Side-chain substitutions in an antibody Fv modelled against a DUF6898 domain-containing protein

The site on this Rhodospirillales bacterium protein posed a mixed chemical problem. Its strands and adjoining helix set acidic and basic side chains among aliphatic and aromatic ones, so a binder had to cover nonpolar surface without stranding a charge. All structures and binding effects described here, however plausible, were computed and not measured.

Target sequence: MEKSDRSEGYLLEFWTIGNSVRVAALDPVTNIEVTIVGPASCCPAGLERVAIAKLRRALSQAARKVGSPGSPPPTSGC

Starting Fv: VH: EVQLVESGGGLVQPGGSLRLSCAASGYSFSIRLLHWVRQAPGKGLEWVARVFVIGDYSSYNQKFKGRFTLSVDNSKNTAYLQMNSLRAEDTAVYYCARPYGGWWGQGTLVTVSS VL: DIQMTQSPSSLSASVGDRVTITCRSSQSLLTDFGINVLHWYQQKPGKAPKLLIYTASNLASGVPSRFSGSGSGTDFTLTISSLQPEDFATYFCSQDYSYPFTFGQGTKVEIK

Modelled complex:
Amino acid sequence: MEKSDRSEGYLLEFWTIGNSVRVAALDPVTNIEVTIVGPASCCPAGLERVAIAKLRRALSQAARKVGSPGSPPPTSGC
Amino acid sequence: EVQLVESGGGLVQPGGSLRLSCAASGYSFSIRLLHWVRQAPGKGLEWVARVFVIGDYSSYNQKFKGRFTLSVDNSKNTAYLQMNSLRAEDTAVYYCARPYGGWWGQGTLVTVSS
Amino acid sequence: DIQMTQSPSSLSASVGDRVTITCRSSQSLLTDFGINVLHWYQQKPGKAPKLLIYTASNLASGVPSRFSGSGSGTDFTLTISSLQPEDFATYFCSQDYSYPFTFGQGTKVEIK
């Protein structure tokens, strides 16, 4: 149902509804947060990797707004 | 079943402040991923803020940042929305919700008028 | 911000009619996992919204099977296959793909 964890210094919460899992990933330093929704059949590590990748893209965008262009985000999978 | 009950709404003058409460009950449930959503009379829904329970972090619609502050008291299983510098356009019914899970409170009306 | 546009703004229909409501997002709501993060809510006057459909096509618990959702990417549809008197309400689509979470303006369904 609901779970909370720490991964690579980020906070993660998992929430399963029906066949879907919502994953929220938060950077506690910047308070920037993103979410993904994936299938409940997907492995938790795969959902975590996608959520963290999305968070890193958002962090890079915030840094570019301050002045540094970044690289394209990596691709991920389950 | 989880129940969410809002309170603290009322009439307030422009520039005033108000603190809304959202009490969660049912099952042994602490507040997690709780949102505030508002609806002006006759209008659509607008997301206000959410709390991320671990570490008591909050995310806000940029429209309200600096005026609204969200907090949680887990010992009372209650979330709070502190609203400052209120304006007439803040008049709305305010809901606490877990929209993805389909749990919504009944709403509490905030009226900002002189 | 992702804009959510519903059509029509209102409609009138008779009991038993098939009703369709559309929702268009300004950006794709399709995740890397092939899940569309688009939800449908029903709201009756004086009451909070009630979740009908989550992730575009999945029926929420306790919702009658006459409700269904379809679509992908930017275009989504809510269908009521045989309108009942209790379906008189306003319907909203929503996205929580990215912050800020946003809602369609609503579609009011009136029974003739």

Binder residues carry H: (heavy chain) or L: (light chain) and are numbered sequentially along each chain; unprefixed residues belong to the target. Each mutant was built on, and compared with, the best design so far.

The first mutant was H:Y100Q/L:Y97A/L:Y99H. In CDR-H3, H:Tyr100 lay against Ile17 and Arg22; in CDR-L3, the L:Tyr97 backbone hydrogen-bonded to Lys54 and L:Tyr99 to Glu33. With these substitutions, the predicted association deteriorated. No reliable pose emerged, and the cost of removing the tyrosines could not be apportioned.

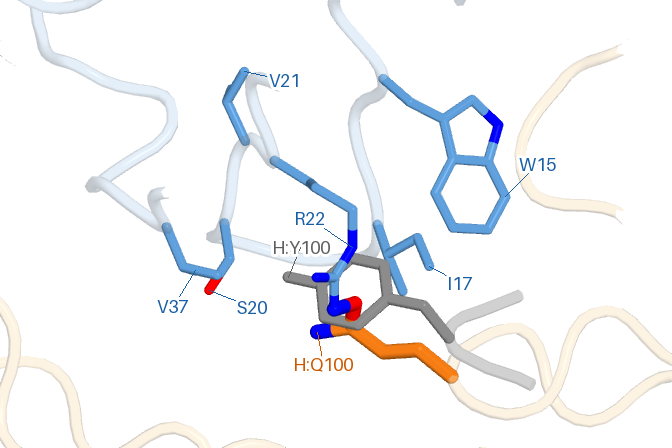
H:Y100Q beside Trp15, Ile17 and Arg22, with the old side chain gray, the new one orange and target residues blue. These views use one predicted model apiece and draw its polar contacts as dashes; the text goes by what most predictions agree on, which may be fewer bonds.

H:S58V/H:Y100W revisited H:Tyr100 and altered CDR-H2 H:Ser58, whose backbone bonded to Asn31. With both in place, the binder was predicted to outperform the starting design, and they were carried forward. H:Val58 kept the backbone bond, while H:Trp100 extended its reach to Trp15, Ser20 and Val37, suggesting that the larger ring suited this broad patch. H:Arg98 gained a salt bridge to Glu13, and H:Arg32 lost one to Glu2.

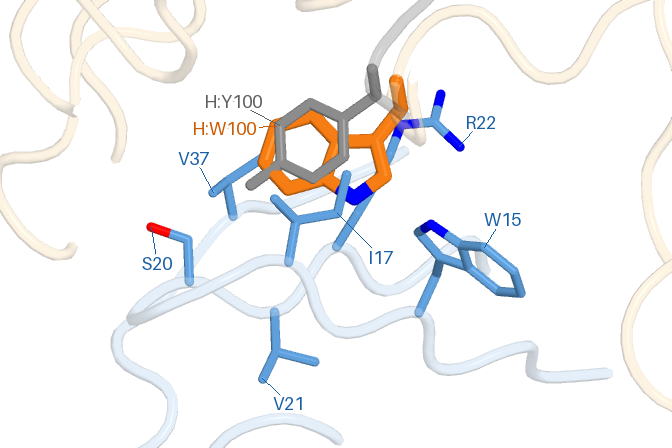
H:Y100W with Trp15, Ile17, Ser20, Arg22 and Val37.

H:L33R/L:T31V/L:F33Y followed. In CDR-H1, H:Leu33 contacted Glu13; in CDR-L1, L:Thr31 bonded to the Val37 backbone and L:Phe33 covered Gly38, Pro39, Leu47 and Val50. This variant showed a computed gain in affinity and was adopted. H:Arg33 formed salt bridges with Glu13 and Glu33, probably outweighing its proximity to the like-charged Arg22. L:Val31 made no lasting contact, and L:Tyr33 exchanged Val50 for Cys42.

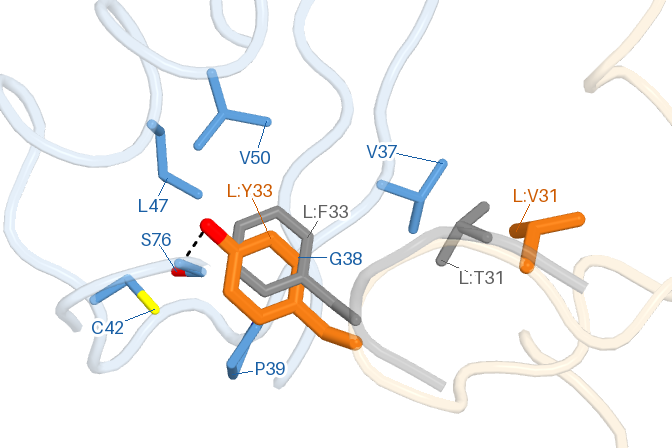
L:F33Y and L:T31V near Val37, Gly38, Pro39 and Leu47.

H:R32P/H:G101A/L:Y33S replaced that tyrosine, along with H:Arg32, which grazed Lys3 and Glu13, and H:Gly101, which grazed Trp15 and Ile17. Binding was expected to be far weaker than for the best design so far. The complex could not be placed with confidence. Serine could hardly cover the ring's nonpolar patch, although proline or alanine might also have distorted the loops.

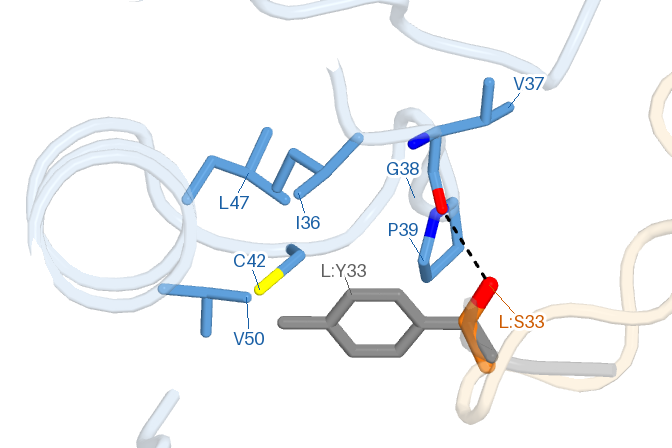
L:Y33S facing Gly38, Pro39, Cys42 and Leu47.

H:R33L/L:Y99I exchanged the arginine bridging Glu13 and Glu33 and the tyrosine bonded to Glu33. Engineered into the best design so far, the pair greatly loosened modelled binding. H:Leu33 merely rested on Glu13, and L:Ile99 only brushed Asn31 and Glu33. Depriving the carboxylates of polar partners was the likely cost.

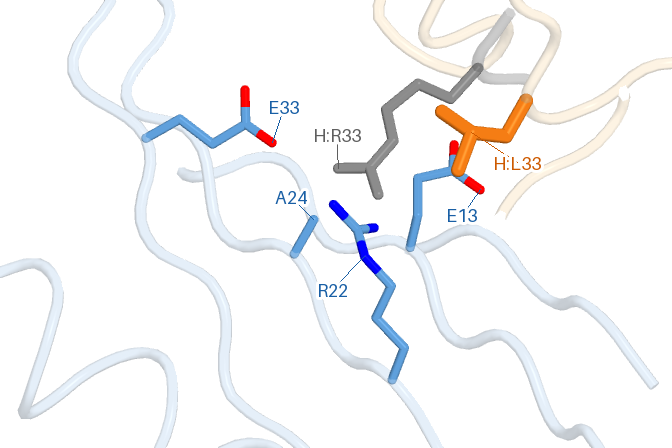
H:R33L among Glu13, Arg22, Ala24 and Glu33.

In H:V58I/L:I35V/L:D96T, the original residues supplied, respectively, the backbone bond to Asn31, packing against Val37, Gly38 and Pro39, and backbone and ionic bonds to Arg22. With these changes, the predicted association deteriorated sharply. No dependable pose was found; reduced packing and the lost charge were both possible causes.

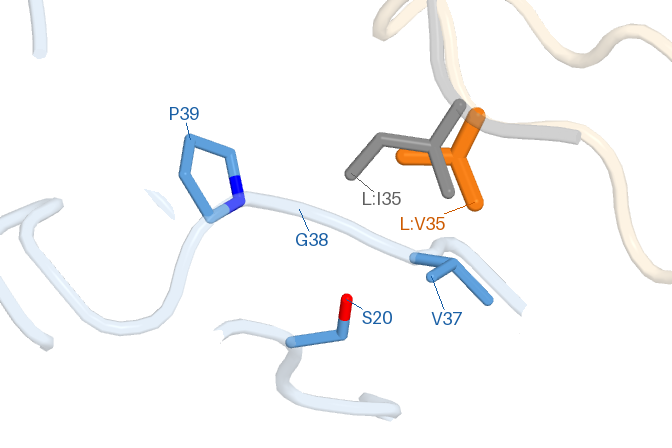
L:I35V, laid onto the earlier design's pose, with Val37, Gly38 and Pro39.

H:R33L/H:P99E paired replacement of the bridging arginine with a change at CDR-H3 H:Pro99, which had no persistent target contact. So altered, the binder was predicted to underperform the best design so far by a wide margin. Its placement was uncertain, but removing a cation and adding an anion plausibly disfavored approach to the glutamates.

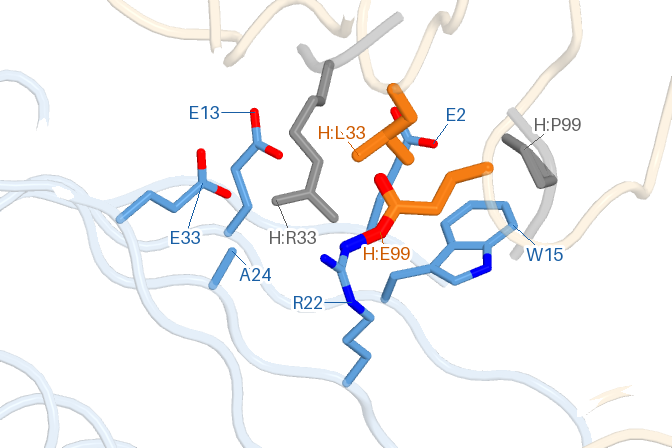
H:R33L and H:P99E near Glu13, Trp15 and Glu33.

H:G101R/L:Y54L changed the glycine beside Trp15 and Ile17 and framework L:Tyr54, which lay on Ile17 and Gly18 and bonded to the Asn19 backbone. The computed result was a large loss in affinity, without a trustworthy pose. Arginine may have crowded the site, and leucine lacked a hydrogen-bonding side chain.

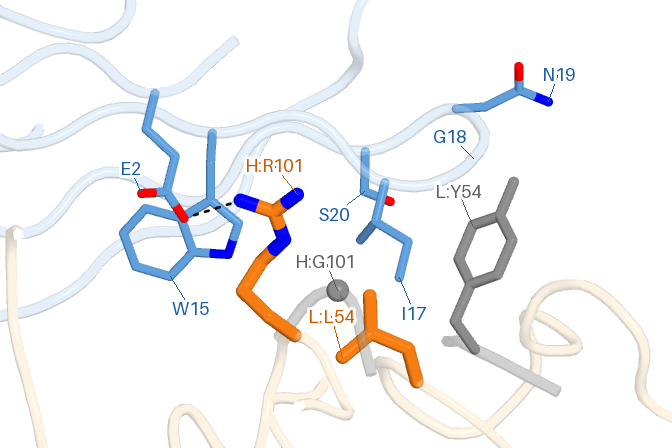
L:Y54L and H:G101R around Trp15, Ile17, Gly18 and Asn19.

H:R33L/L:D96T neutralized both the partner of Glu13 and Glu33 and that of Arg22. This variant was expected to bind much more weakly than the best design so far, and its pose was unresolved. Every mutant restoring H:Leu33 had fared poorly, implicating loss of the arginine, although that substitution was never made alone.

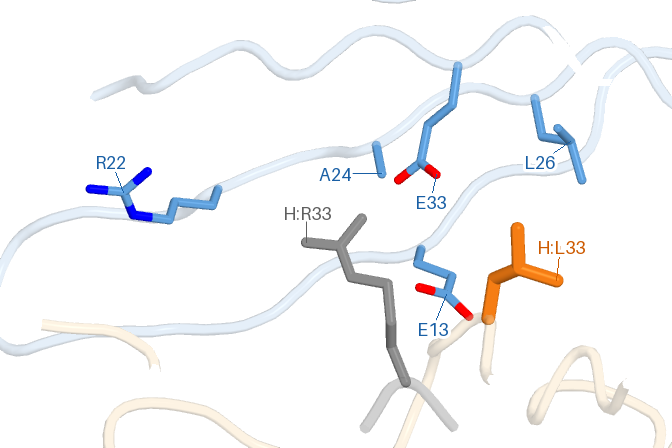
H:R33L with Glu13, Arg22, Leu26 and Glu33.

H:F52V/H:V53P altered CDR-H2, where H:Phe52 rested on Leu26 and Glu33 and H:Val53 made no stable contact. Introduced together, they tightened predicted binding and were retained. H:Val52 kept Leu26, and H:Pro53 stayed clear of the target. H:Arg33 now packed against Ala24 and Glu33 and no longer crowded Arg22, perhaps using space vacated by the ring. H:Arg32 gained a bond to the Phe14 backbone, while L:Asp96 lost its salt bridge and L:Tyr54 its bond to Asn19.

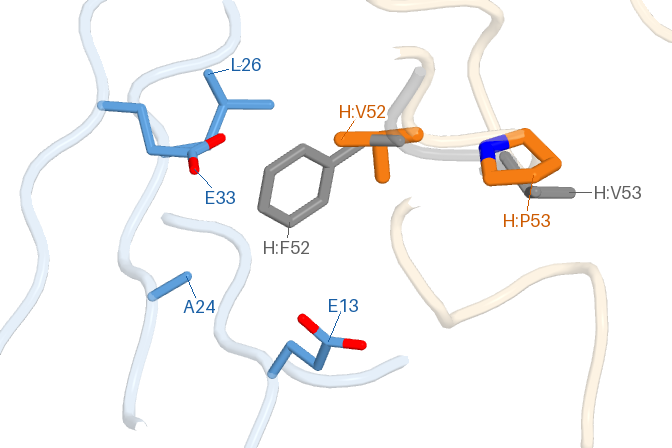
H:F52V and H:V53P beside Glu13, Ala24, Leu26 and Glu33.

L:D32N/L:Y33E concerned CDR-L1, where L:Asp32 contacted Ile36 and bonded to the Val37 backbone, and L:Tyr33 covered Gly38, Pro39 and Leu47. With this pair, the modelled association deteriorated markedly. L:Asn32 only skimmed Val37, and L:Glu33 retained just Pro39. A carboxylate was presumably ill suited to this nonpolar surface.

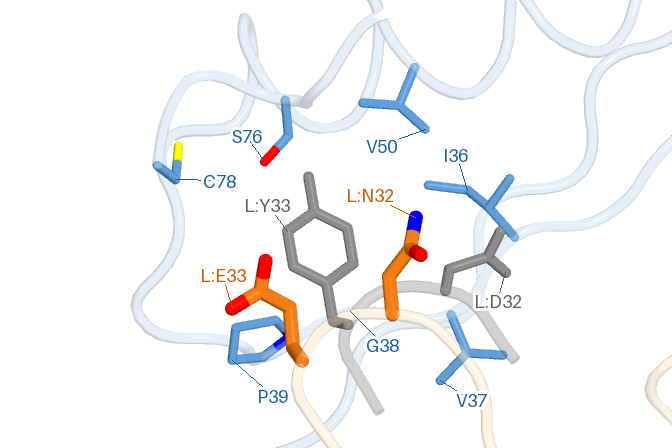
L:Y33E and L:D32N near Ile36, Val37, Gly38 and Pro39.

L:Y33H/L:Y97F/L:Y99A changed the same ring, the tyrosine bonded to Glu33, and L:Tyr97, which by then packed against Thr35 and Ile36 and bonded to the Thr35 backbone and Lys54. The resulting binder was predicted to fall far short of the best design so far. L:His33 held only Pro39, L:Phe97 kept only a backbone bond to Thr35, and L:Ala99 disengaged. Lost hydroxyls and reduced packing probably both mattered, despite the restored L:Asp96 salt bridge.

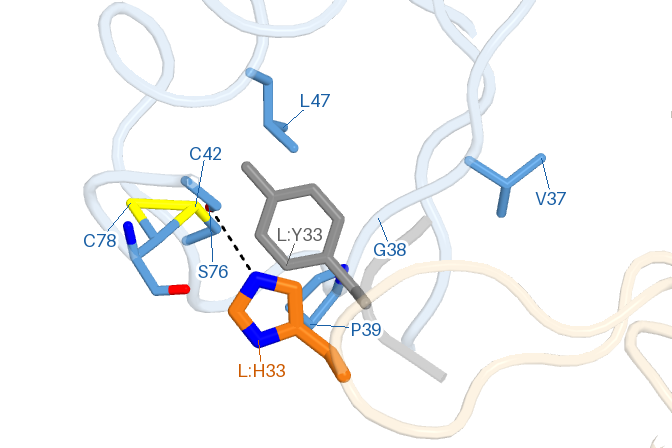
L:Y33H facing Gly38, Pro39 and Leu47.

L:Y97S/L:Y99N substituted small polar residues for the CDR-L3 tyrosines that engaged Thr35, Ile36, Lys54 and Glu33. The calculation indicated a loss in affinity. L:Ser97 bonded to Thr35 through its backbone, and L:Asn99 scarcely reached Glu33. Both seemed too short, and a new salt bridge from L:Asp32 to Lys54 apparently did not compensate.

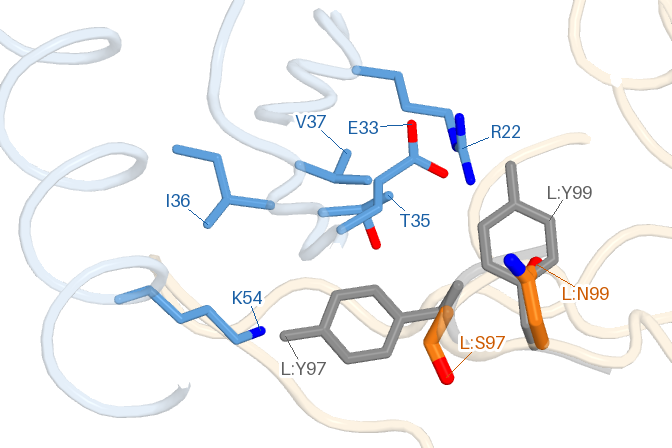
L:Y97S and L:Y99N with Glu33, Thr35, Ile36 and Lys54.

H:R50W/L:Y54M/L:Y97I replaced a CDR-H2 arginine salt-bridged to Glu33, the framework ring on Ile17 and Gly18, and L:Tyr97. Expected binding was far weaker than that of the best design so far. With no credible pose, the cause remained open, although tryptophan could not reproduce the ion pair.

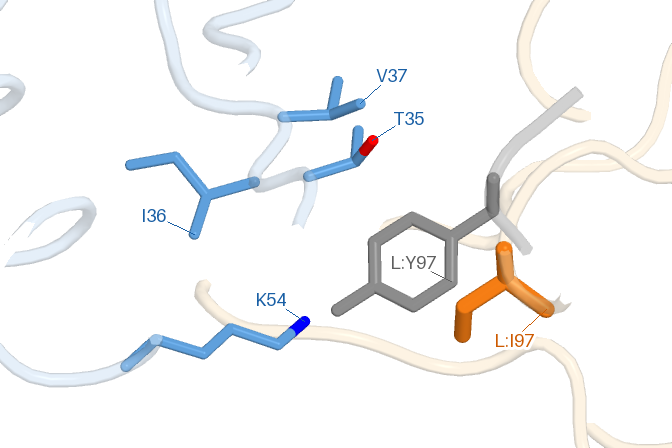
L:Y97I, laid onto the earlier design's pose, with Thr35, Ile36 and Lys54.

H:V58S/L:Y33W restored serine at the backbone contact with Asn31 and enlarged the ring over Gly38, Pro39 and Leu47. Built into the best design so far, they roughly preserved predicted binding and were not adopted. The Asn31 bond persisted, and L:Trp33 additionally reached Ile36, Val50 and Cys78, while H:Arg33 lost its packing on Glu33. The wider coverage brought no evident net benefit.

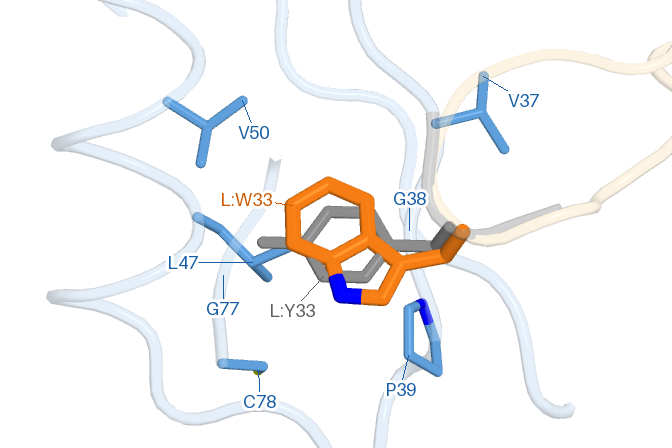
L:Y33W among Gly38, Pro39, Leu47, Val50 and Cys78.

H:R98K/H:W103G altered CDR-H3, where H:Arg98 paired with Glu13 and lay against Trp15, which H:Trp103 touched lightly. With these substitutions, the computed association deteriorated. H:Lys98 kept Trp15 but lost the salt bridge, and H:Gly103 made no lasting contact. H:Trp100 also lost its bond to the Trp15 backbone, hinting that the loop had shifted.

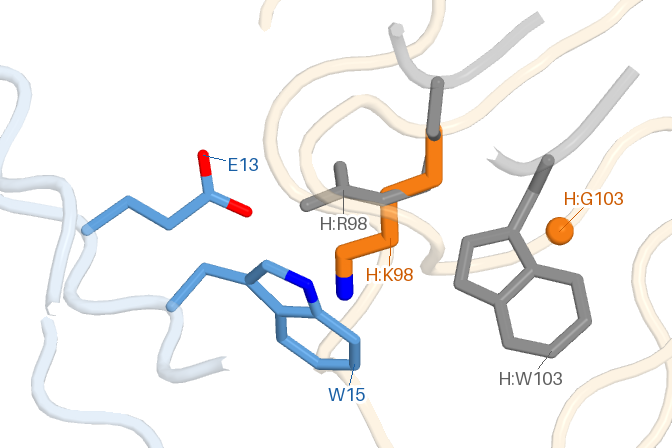
H:R98K and H:W103G beside Glu13 and Trp15.

H:S59N/L:Y33P/L:Y99G changed a CDR-H2 serine then lacking stable contacts and the tyrosines over Pro39 and Glu33. With all three in place, the binder was predicted to underperform the best design so far severely. No convincing pose was obtained; proline and glycine removed rings and may have disturbed both light-chain loops.

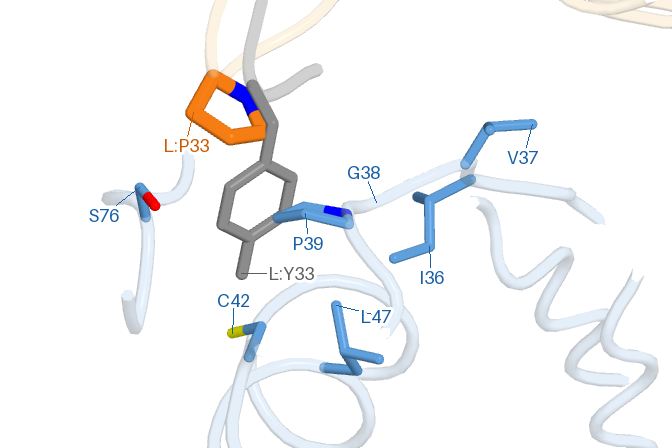
L:Y33P near Gly38, Pro39 and Leu47.

The best design overall carried H:L33R/H:F52V/H:V53P/H:S58V/H:Y100W/L:T31V/L:F33Y. It was predicted to bind far better than the starting Fv, with moderate confidence in the modelled interface.

Final Fv: VH: EVQLVESGGGLVQPGGSLRLSCAASGYSFSIRRLHWVRQAPGKGLEWVARVVPIGDYVSYNQKFKGRFTLSVDNSKNTAYLQMNSLRAEDTAVYYCARPWGGWWGQGTLVTVSS VL: DIQMTQSPSSLSASVGDRVTITCRSSQSLLVDYGINVLHWYQQKPGKAPKLLIYTASNLASGVPSRFSGSGSGTDFTLTISSLQPEDFATYFCSQDYSYPFTFGQGTKVEIK

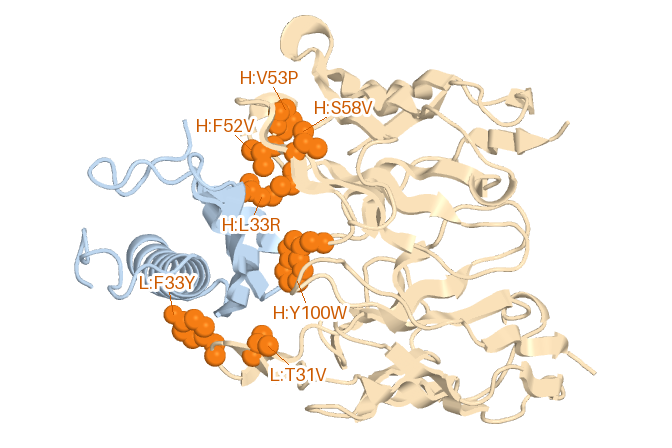
The final complex, with the target pale blue, the binder pale orange and side chains that differ from the start as orange spheres.

Because substitutions always came in groups, individual preferences remained inferences. The predictions favored H:Arg33, H:Arg50 and H:Arg98 opposite Glu13 and Glu33, with a compact H:Val52 alongside. They favored tryptophan at H:100, spanning Trp15 to Val37, and a large aromatic residue such as tyrosine or tryptophan at L:33, over Gly38, Pro39 and Leu47. Tyrosines at L:97 and L:99 suited the need for both packing and long-reaching hydrogen bonds, and the best design also retained L:Asp32, L:Ile35, L:Tyr54 and L:Asp96. The predictions disfavored stripping polar partners from the glutamates, placing small or charged residues at L:33, shortening the CDR-L3 tyrosines, and enlarging H:Gly101.